# A nanobody interface with an L,D-transpeptidase domain protein

The target was a cyanobacterial (Cyanophyceae) protein containing an L,D-transpeptidase catalytic domain. Its binding site lay mainly on β-strands and neighbouring loops. Every structure and binding outcome described here came from computational prediction rather than measurement.

Target sequence: MKNQNYPDWMQRLKIFVAGAAVSLSVASLGTGAVWANSPNETIKQTIATLQKSDQRWIHIDLSKQKLIAWEGSKPVYAIVISSGKKSTPTRTGTFKIQSKLKTTRMRGRDYDVPNVPHAMFYEGNYGIHGAYWHKRFGTPVSHGCVNLAPNHAKWLFKWASVGTDVVIQK

Starting nanobody (VHH) sequence: QVQLQESGGGLVQPGGSLRLSCAASGDISKYFLWGWYRQSPGKQRELVATILVNGNTDHVYSVKGRFTISRENAKNAWYLQMNSLKPEDTGVYYCHAESNSLPDSWGQGTQVTVSS

This is the structural model for those sequences.
Amino acid sequence: MKNQNYPDWMQRLKIFVAGAAVSLSVASLGTGAVWANSPNETIKQTIATLQKSDQRWIHIDLSKQKLIAWEGSKPVYAIVISSGKKSTPTRTGTFKIQSKLKTTRMRGRDYDVPNVPHAMFYEGNYGIHGAYWHKRFGTPVSHGCVNLAPNHAKWLFKWASVGTDVVIQK
Amino acid sequence: QVQLQESGGGLVQPGGSLRLSCAASGDISKYFLWGWYRQSPGKQRELVATILVNGNTDHVYSVKGRFTISRENAKNAWYLQMNSLKPEDTGVYYCHAESNSLPDSWGQGTQVTVSS
């Protein structure tokens, strides 16, 4: 019997995009409005800034199932990926690599995968990592992480550092 | 913005080969990534293969070892060599070019039909 329980980390990763503009109800005449650029405009601004820099950064296009490793405006590696399926989509946005693990165990409600290679986490338990257990690169089949063929995951892991920007868009 | 034209599609038996060509007209100097996509009936368009300006390539797993993307700089062209074709490879194949500063450019598509 396979264990089908959802793990705590998957429950914590449920996306609550607080995308609502906060309208301040005001006790004072000098209302401080809280506003944010649209997610798409923030992504575009981040890309423009990174392309003018000499930093390494990662761009992920979910509609094309494609990852590009960049050094400023110079593209250095292009990878076919498998991102989250429709029911567990990969979150768009601008992120940074927070941690790197050469191997890790990944468990969720309907999966338990030992020795996941070259994992780089950018938002809680969401990361970019190798996937030896399937070959569906080009098709979004994951539970939200960005899956790479193991050889590509190894390359990207060596190339990227903690703090490397990750920009994910549709 | 460049304009793209595919050629080389057709009907072929399983196990056969086709070579798709994409010719670009216009200034390709602002483009950094070239590719092939396909769309099977009733399905969304999916990536097949990419080639980066520095020559780096990748392919979706289902075609790896059977399909090879290549680029010919002098002709502003890229190709998809398709060997060991399977019925599952049937679809409309689109060439694609991506730029930092210009909208993506797409060809109109070429039909590939693999049937016994």

Numbering is sequential along each chain and follows no antibody scheme. In the starting model, the nanobody's CDR2 lay along the target strand from Pro75 to Val80. CDR1 and CDR3 met a hydrophobic patch around target Trp70 and, with help from the framework, the target's Lys64 and Lys66. Each trial modified the best design so far, termed the reference.

## CDR2 and the surrounding contacts

In trial 1, the binder bearing Leu52Phe+Asn54Glu was predicted to underperform the reference. In CDR2, Leu52 had rested against target Pro75, Val76 and Tyr77, while Asn54 had hydrogen-bonded to the Val76 backbone. The variant could not be placed reliably, so the effects of added bulk and added charge remained unresolved.

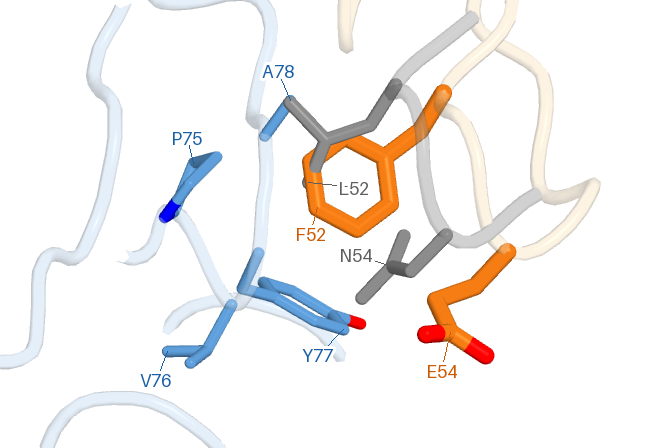
Leu52Phe+Asn54Glu beside target Pro75 to Ala78, with old side chains in gray, new ones in orange and target residues in blue. Each close-up shows one of several predicted models, with close polar atoms joined by dashes; the text follows the consensus of the predictions, so the two can differ.

The Leu33Glu+Asp58Phe+Asn100Leu variant of trial 2 was expected to bind far more weakly than the reference. It altered all three CDRs: Leu33 had contacted target Lys66, Asp58 had hydrogen-bonded to target His152 and the Val80 backbone, and Asn100 to target Gln51. Neither phenylalanine nor leucine can supply such side-chain bonds, but no dependable complex emerged to locate the fault.

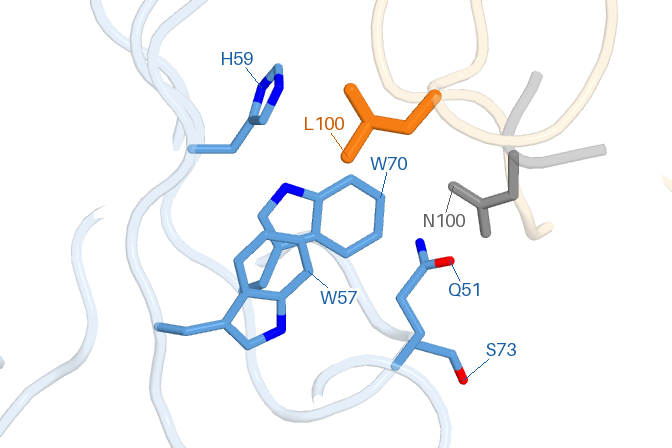
Asn100Leu with target Gln51, Trp70 and Ser73 among the surrounding residues.

Trial 3 evaluated Leu52Trp alone, and the result was modelled as a far looser binder than the reference. Leucine's fit against the target strand gave way to an uncertain placement, suggesting that the indole ring was too large for this position.

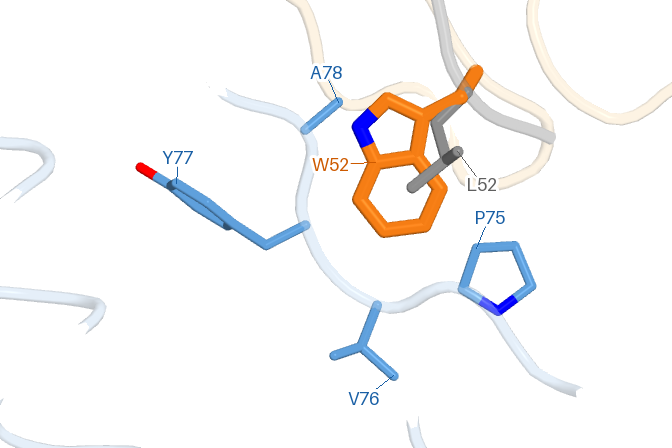
Leu52Trp beside target Pro75, Val76, Tyr77 and Ala78.

In trial 4, the binder bearing Asn56Ala+Asp58Tyr fell far below the reference in predicted binding. Asn56 had lain against target Tyr77 and hydrogen-bonded to the Ala78 backbone. Losing that amide or accommodating a ring at binder position 58 could each have been costly, although the variant had no trustworthy pose to examine.

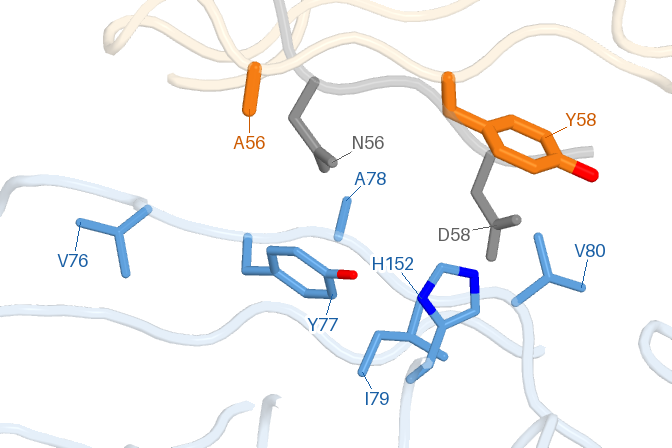
Asn56Ala+Asp58Tyr beside target Val76 to Val80 and His152.

The Leu52Phe variant of trial 5 was expected to bind more weakly than the reference. Phenylalanine kept leucine's contacts and reached target Ala78, and binder Asn100 gained a hydrogen bond to the target's Ser73 backbone. However, binder Asn54 and Asn56 lost their bonds to the strand backbone, and Asn56 left target Tyr77. The larger ring apparently displaced its polar neighbours.

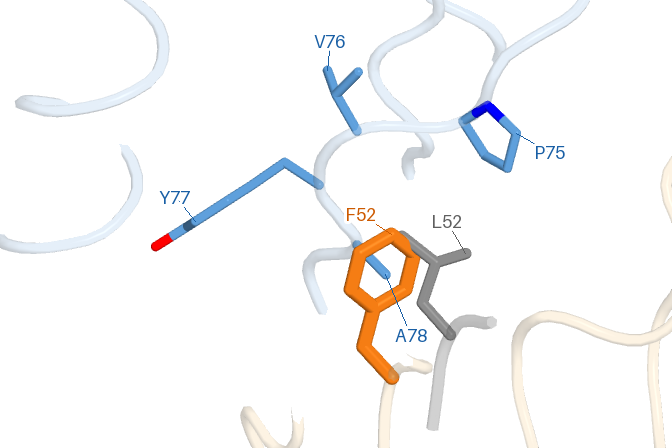
Leu52Phe against target Pro75 to Ala78.

Trial 6 examined Leu52Gly, which gave a far looser predicted binder than the reference. No reliable arrangement was found. Glycine removes the hydrophobic contact and makes a loop more flexible; together with the aromatic variants, this suggested that binder position 52 needed a side chain of intermediate size.

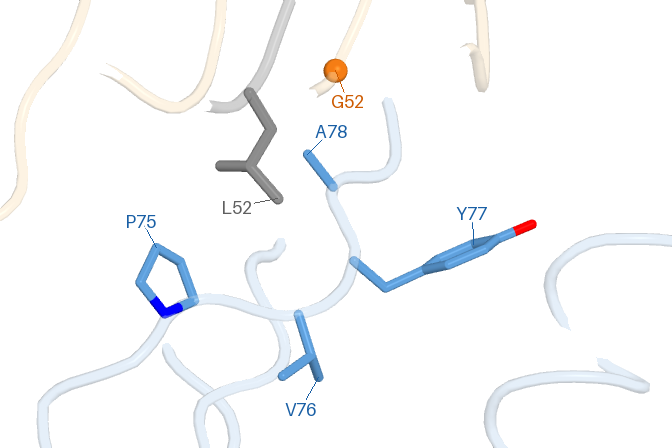
Leu52Gly opposite target Pro75 to Ala78.

In trial 7, the binder bearing Asn54Tyr+His59Phe+Glu98Gln was computed to underperform the reference by a wide margin. His59 had only grazed target Val80, but Asn54 had bonded to the strand, and Glu98 in CDR3 had formed salt bridges with target Lys64 and Lys66. Removing these polar interactions was a plausible cause, though the variant's placement was too uncertain to confirm it.

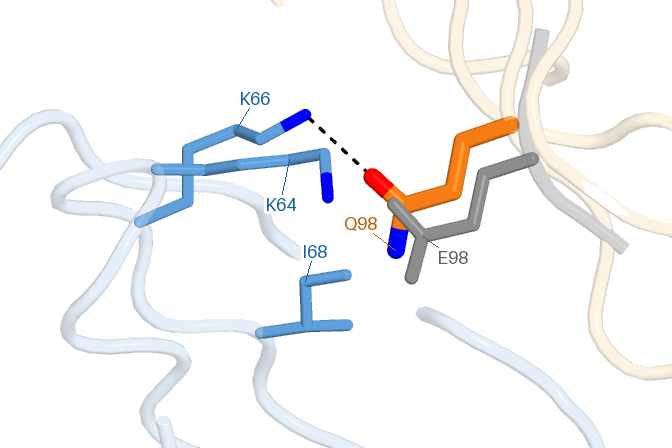
Glu98Gln near target Lys64, Lys66 and Ile68.

The Leu33Phe+Asp58Asn+Asn100Leu variant of trial 8 was expected to show much weaker binding than the reference. It enlarged the residue facing target Lys66, neutralised the one facing His152 and removed the amide bonded to Gln51. As in trial 2, no credible pose resulted. Both trials included Asn100Leu, but neither isolated it.

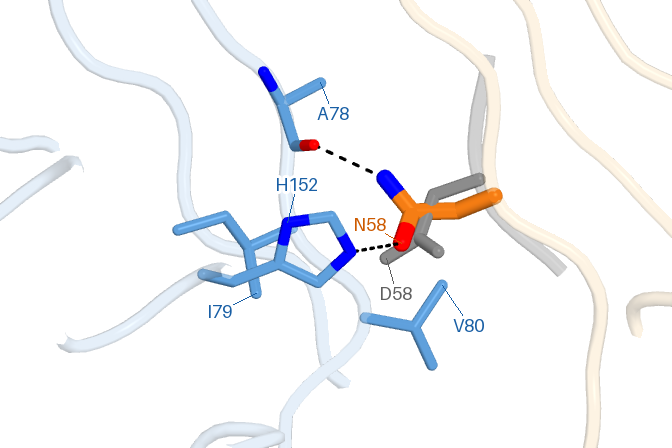
Asp58Asn beside target Ala78, Ile79, Val80 and His152.

Trial 9 evaluated Asp58Ala, and the product was modelled as a tighter binder than the reference. Alanine gave up the hydrogen bonds to target Val80 and His152 and settled against Ala78. Binder Leu52 also reached target Ala78, and binder Val53 met target Pro75. Burying a carboxylate carries a desolvation cost, and a small neutral residue may have avoided this while letting CDR2 sit closer. Asp58Ala was carried forward.

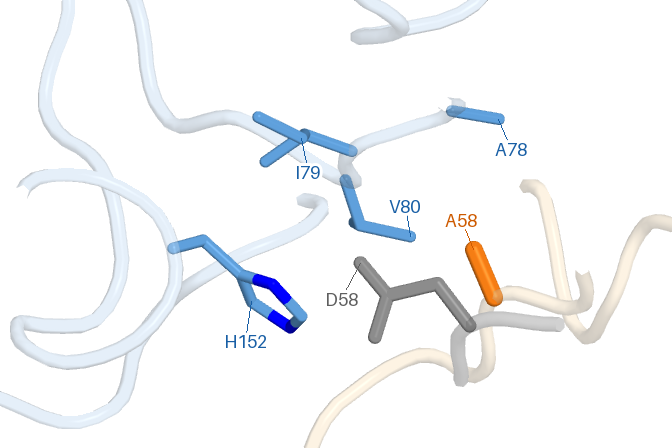
Asp58Ala beside target Ala78, Ile79, Val80 and His152.

## Between the strand and the lysine pair

In trial 10, the binder bearing Val53Ile+Ala58Ile+Asp104Glu was predicted to fall far short of the new reference. Ile53 lost steady contact with target Pro75, while Glu104 in CDR3 preserved the salt bridge to target Lys64. Ile58 extended beyond target Ala78 to Lys66, Ile79 and Val80. This broader contact may have reflected crowding, although the mutation was not tested separately.

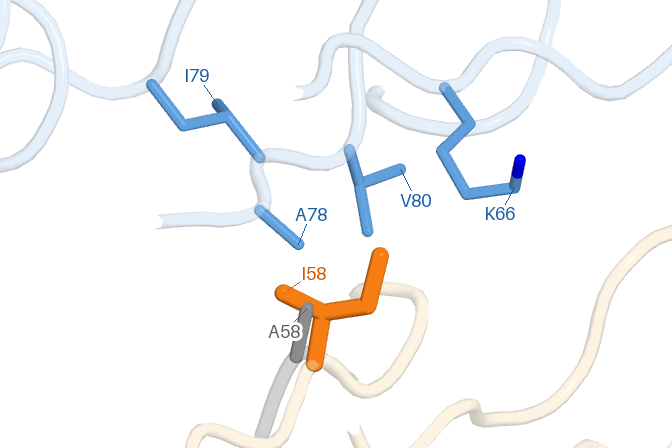
Ala58Ile among target Lys66, Ala78, Ile79 and Val80.

The Thr50Tyr+Asn54Val variant of trial 11 was expected to bind far more weakly than the reference. Thr50 in CDR2 had only skimmed target Lys66 and Ala78; tyrosine pressed against both and hydrogen-bonded to the Ile79 backbone. Binder Glu98 also gained a salt bridge to target Lys64 and escaped the like charge of target Asp61. Valine, however, forfeited the bond to the target's Val76 backbone, and that loss or the tyrosine's bulk may have outweighed the gains.

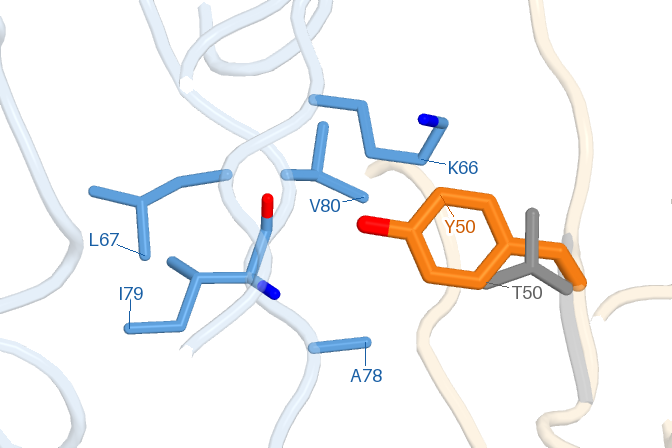
Thr50Tyr with target Lys66, Leu67 and Ala78 to Val80.

Trial 12 concerned Thr50Gln+Leu52Phe, computed to be a much looser binder than the reference. Leu52 had contacted target Pro75, Tyr77 and Ala78, but the new contacts could not be assigned with confidence. The result agreed with the penalty for Leu52Phe alone and left the contribution of Gln50 unknown.

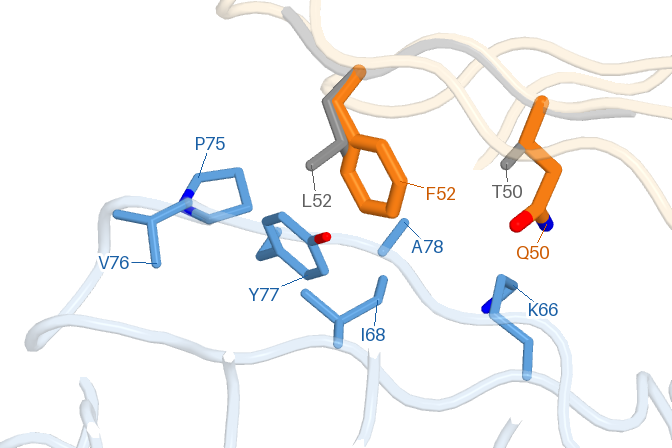
Thr50Gln+Leu52Phe laid onto the earlier design's pose, near target Lys66, Ile68 and Pro75 to Ala78.

## The Trp70 patch, the lysines and the adjoining strand

In trial 13, the binder bearing Asn100Lys+Asp104Glu was predicted to outperform the reference. Whereas Asn100 had hydrogen-bonded to target Gln51, Lys100 lay against target Trp70 and bonded to the Ser73 backbone. Lysine suits such a site because its methylene chain can cover a ring while its amine reaches a carbonyl. Glu104 kept the salt bridge to target Lys64. Both mutations were carried forward, with their separate contributions unresolved.

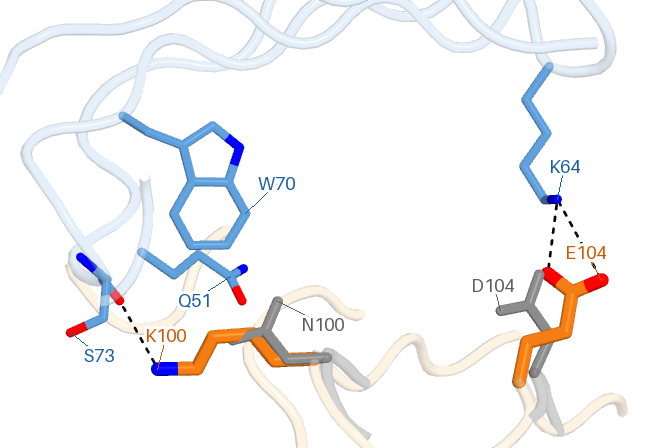
Asn100Lys+Asp104Glu with target Gln51, Lys64, Trp70 and Ser73.

The Leu33Glu+Val53Ile+Asn56Gln variant of trial 14 was expected to bind more strongly than the reference. Glu33 in CDR1 retained the contact with target Lys66 and added a salt bridge to it, while binder Glu98 lost its own. Gln56 kept the Tyr77 contact and Ala78 backbone bond on the target and also nestled against Ala78; residue 53 remained peripheral. In the framework, Leu47 met target Lys66 and Tyr61 lost a hydrogen bond to target Lys135. All three mutations were retained, although two had appeared in rejected combinations, a reminder that a group's result need not apply to each member.

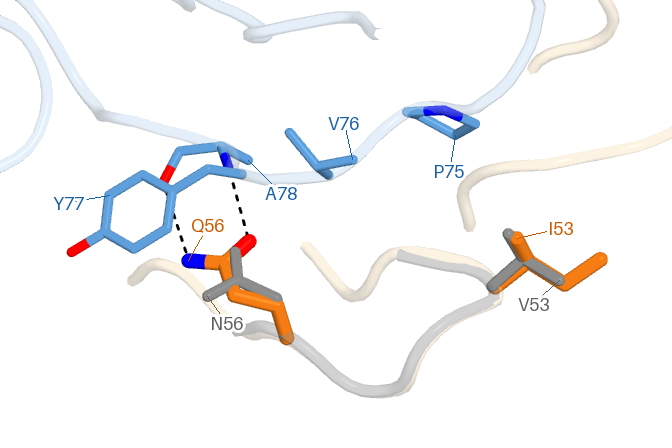
Val53Ile+Asn56Gln along target Pro75 to Ala78.

Trial 15 assessed Phe32Met+Thr50Val+Ala58Leu, which yielded a far looser predicted binder than the reference. Met32 in CDR1 preserved the contacts with target Trp70 and Pro75, Val50 had no stable partner, and Leu58 spread from target Ala78 to Ile79 and Val80. Despite new hydrogen bonds elsewhere, binder Glu33 and Leu47 lost their packing against target Lys66, and binder Leu52 left target Pro75. As in trial 10, bulk at position 58 may have shifted the binder.

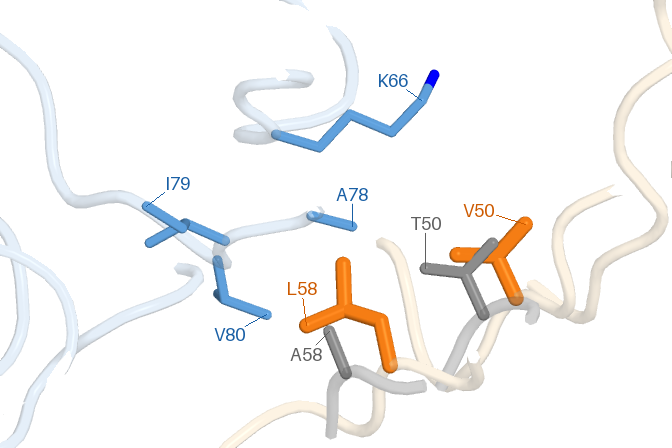
Thr50Val+Ala58Leu near target Lys66 and Ala78 to Val80.

In trial 16, the binder bearing Thr50Lys+Asn54Asp+Gln56Met greatly underperformed the reference in the predictions and had no well-defined pose. The mutations removed both amides that had bonded to the target backbone at Val76 and Ala78, and introduced a positive charge near target Lys66. Any of these changes might have unsettled CDR2.

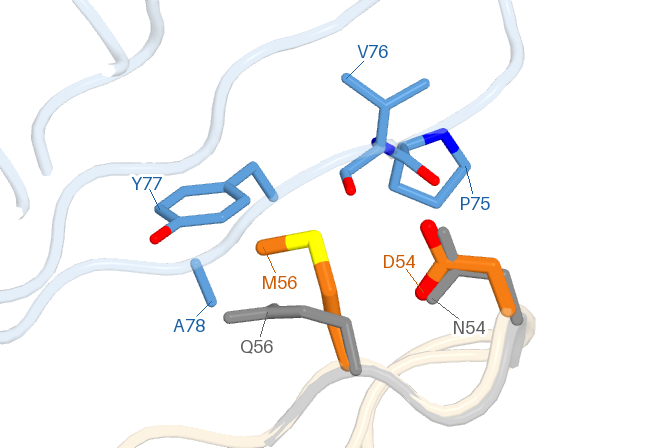
Asn54Asp+Gln56Met laid onto the earlier design's pose, beside target Pro75 to Ala78.

The Phe32Tyr+His96Tyr variant of trial 17 was expected to show far weaker binding than the reference. Tyr32 still contacted target Trp70 and Pro75, but CDR3 residue 96 exchanged its packing against target Lys64 for a marginal contact with Lys66. Framework Val60 left target Val80, while binder Tyr61 regained its bond to target Lys135. These modest shifts did not fully explain so large a decline.

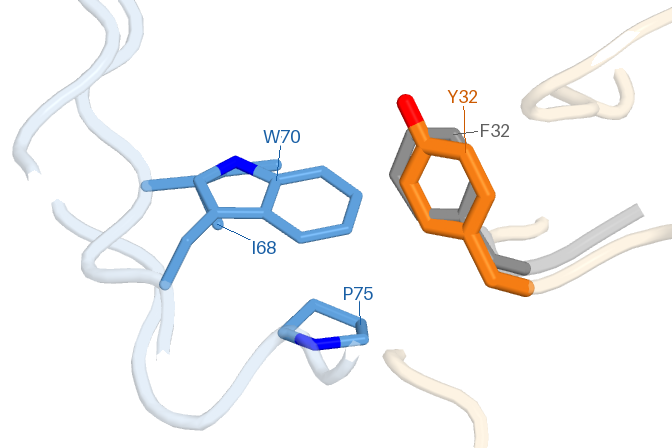
Phe32Tyr beside target Ile68, Trp70 and Pro75.

Trial 18 evaluated Glu33Tyr, and the result was modelled as a far looser binder than the reference. Tyrosine touched target Lys66 and Ile68 but could not maintain the Lys66 salt bridge. Among other rearrangements, binder Ala58 and Val60 parted from target Ala78 and Val80, respectively. This single mutation suggested that charge pairing served position 33 better than aromatic bulk.

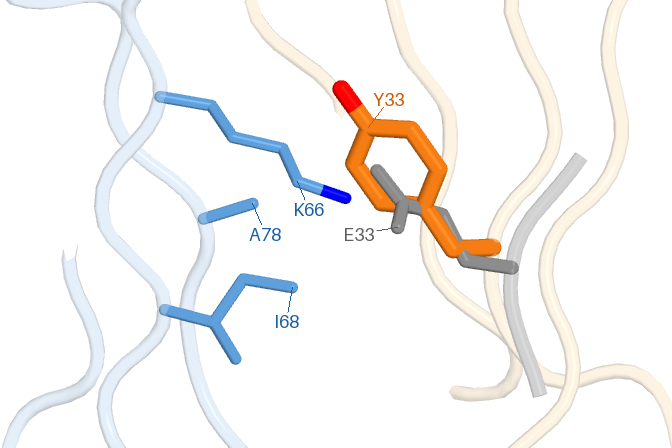
Glu33Tyr with target Lys66, Ile68 and Ala78.

## The interface as a whole

The best design came from trial 14 and carried Leu33Glu+Val53Ile+Asn56Gln+Asp58Ala+Asn100Lys+Asp104Glu. It was predicted to bind far better than the starting nanobody, with a confidently modelled interface.

Final sequence: QVQLQESGGGLVQPGGSLRLSCAASGDISKYFEWGWYRQSPGKQRELVATILINGQTAHVYSVKGRFTISRENAKNAWYLQMNSLKPEDTGVYYCHAESKSLPESWGQGTQVTVSS

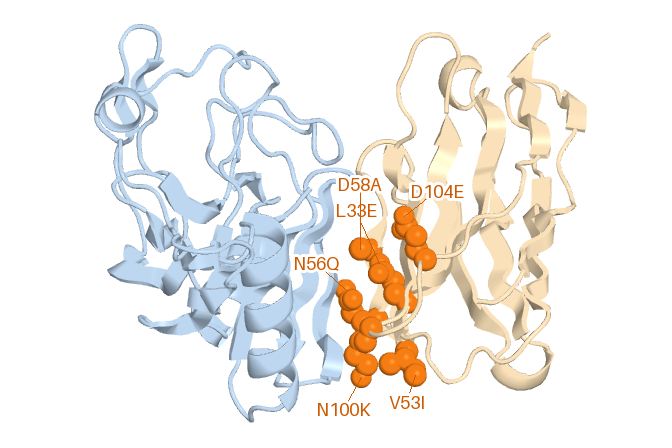
The final complex, with the target in pale blue, the binder in pale orange and side chains that differ from the start as orange spheres.

Along the target's Pro75 to Val80 strand, the predictions favored a closely fitting CDR2: leucine at position 52, amides able to hydrogen-bond to the backbone at 54 and 56, and a small, neutral alanine at 58. Opposite target Lys66 and Lys64, they favored acidic residues at binder positions 33 and 104, supported by Tyr37, Leu47 and His96. Binder Phe32 and Lys100 covered target Trp70, while framework Val60 and Tyr61 met target Val80 and Lys135.

Single mutations gave the firmest evidence, arguing against glycine or large aromatic rings at binder position 52, aspartate at 58 and tyrosine at 33. Combined mutations argued more tentatively against bulky residues at 58, leucine at 100 and replacement of Phe32, Thr50, Asn54 or His96. Overall, the predictions favored matched size, complementary charge and intact hydrogen bonds to the target backbone at Val76 and Ala78 over the extra contact offered by larger hydrophobic side chains.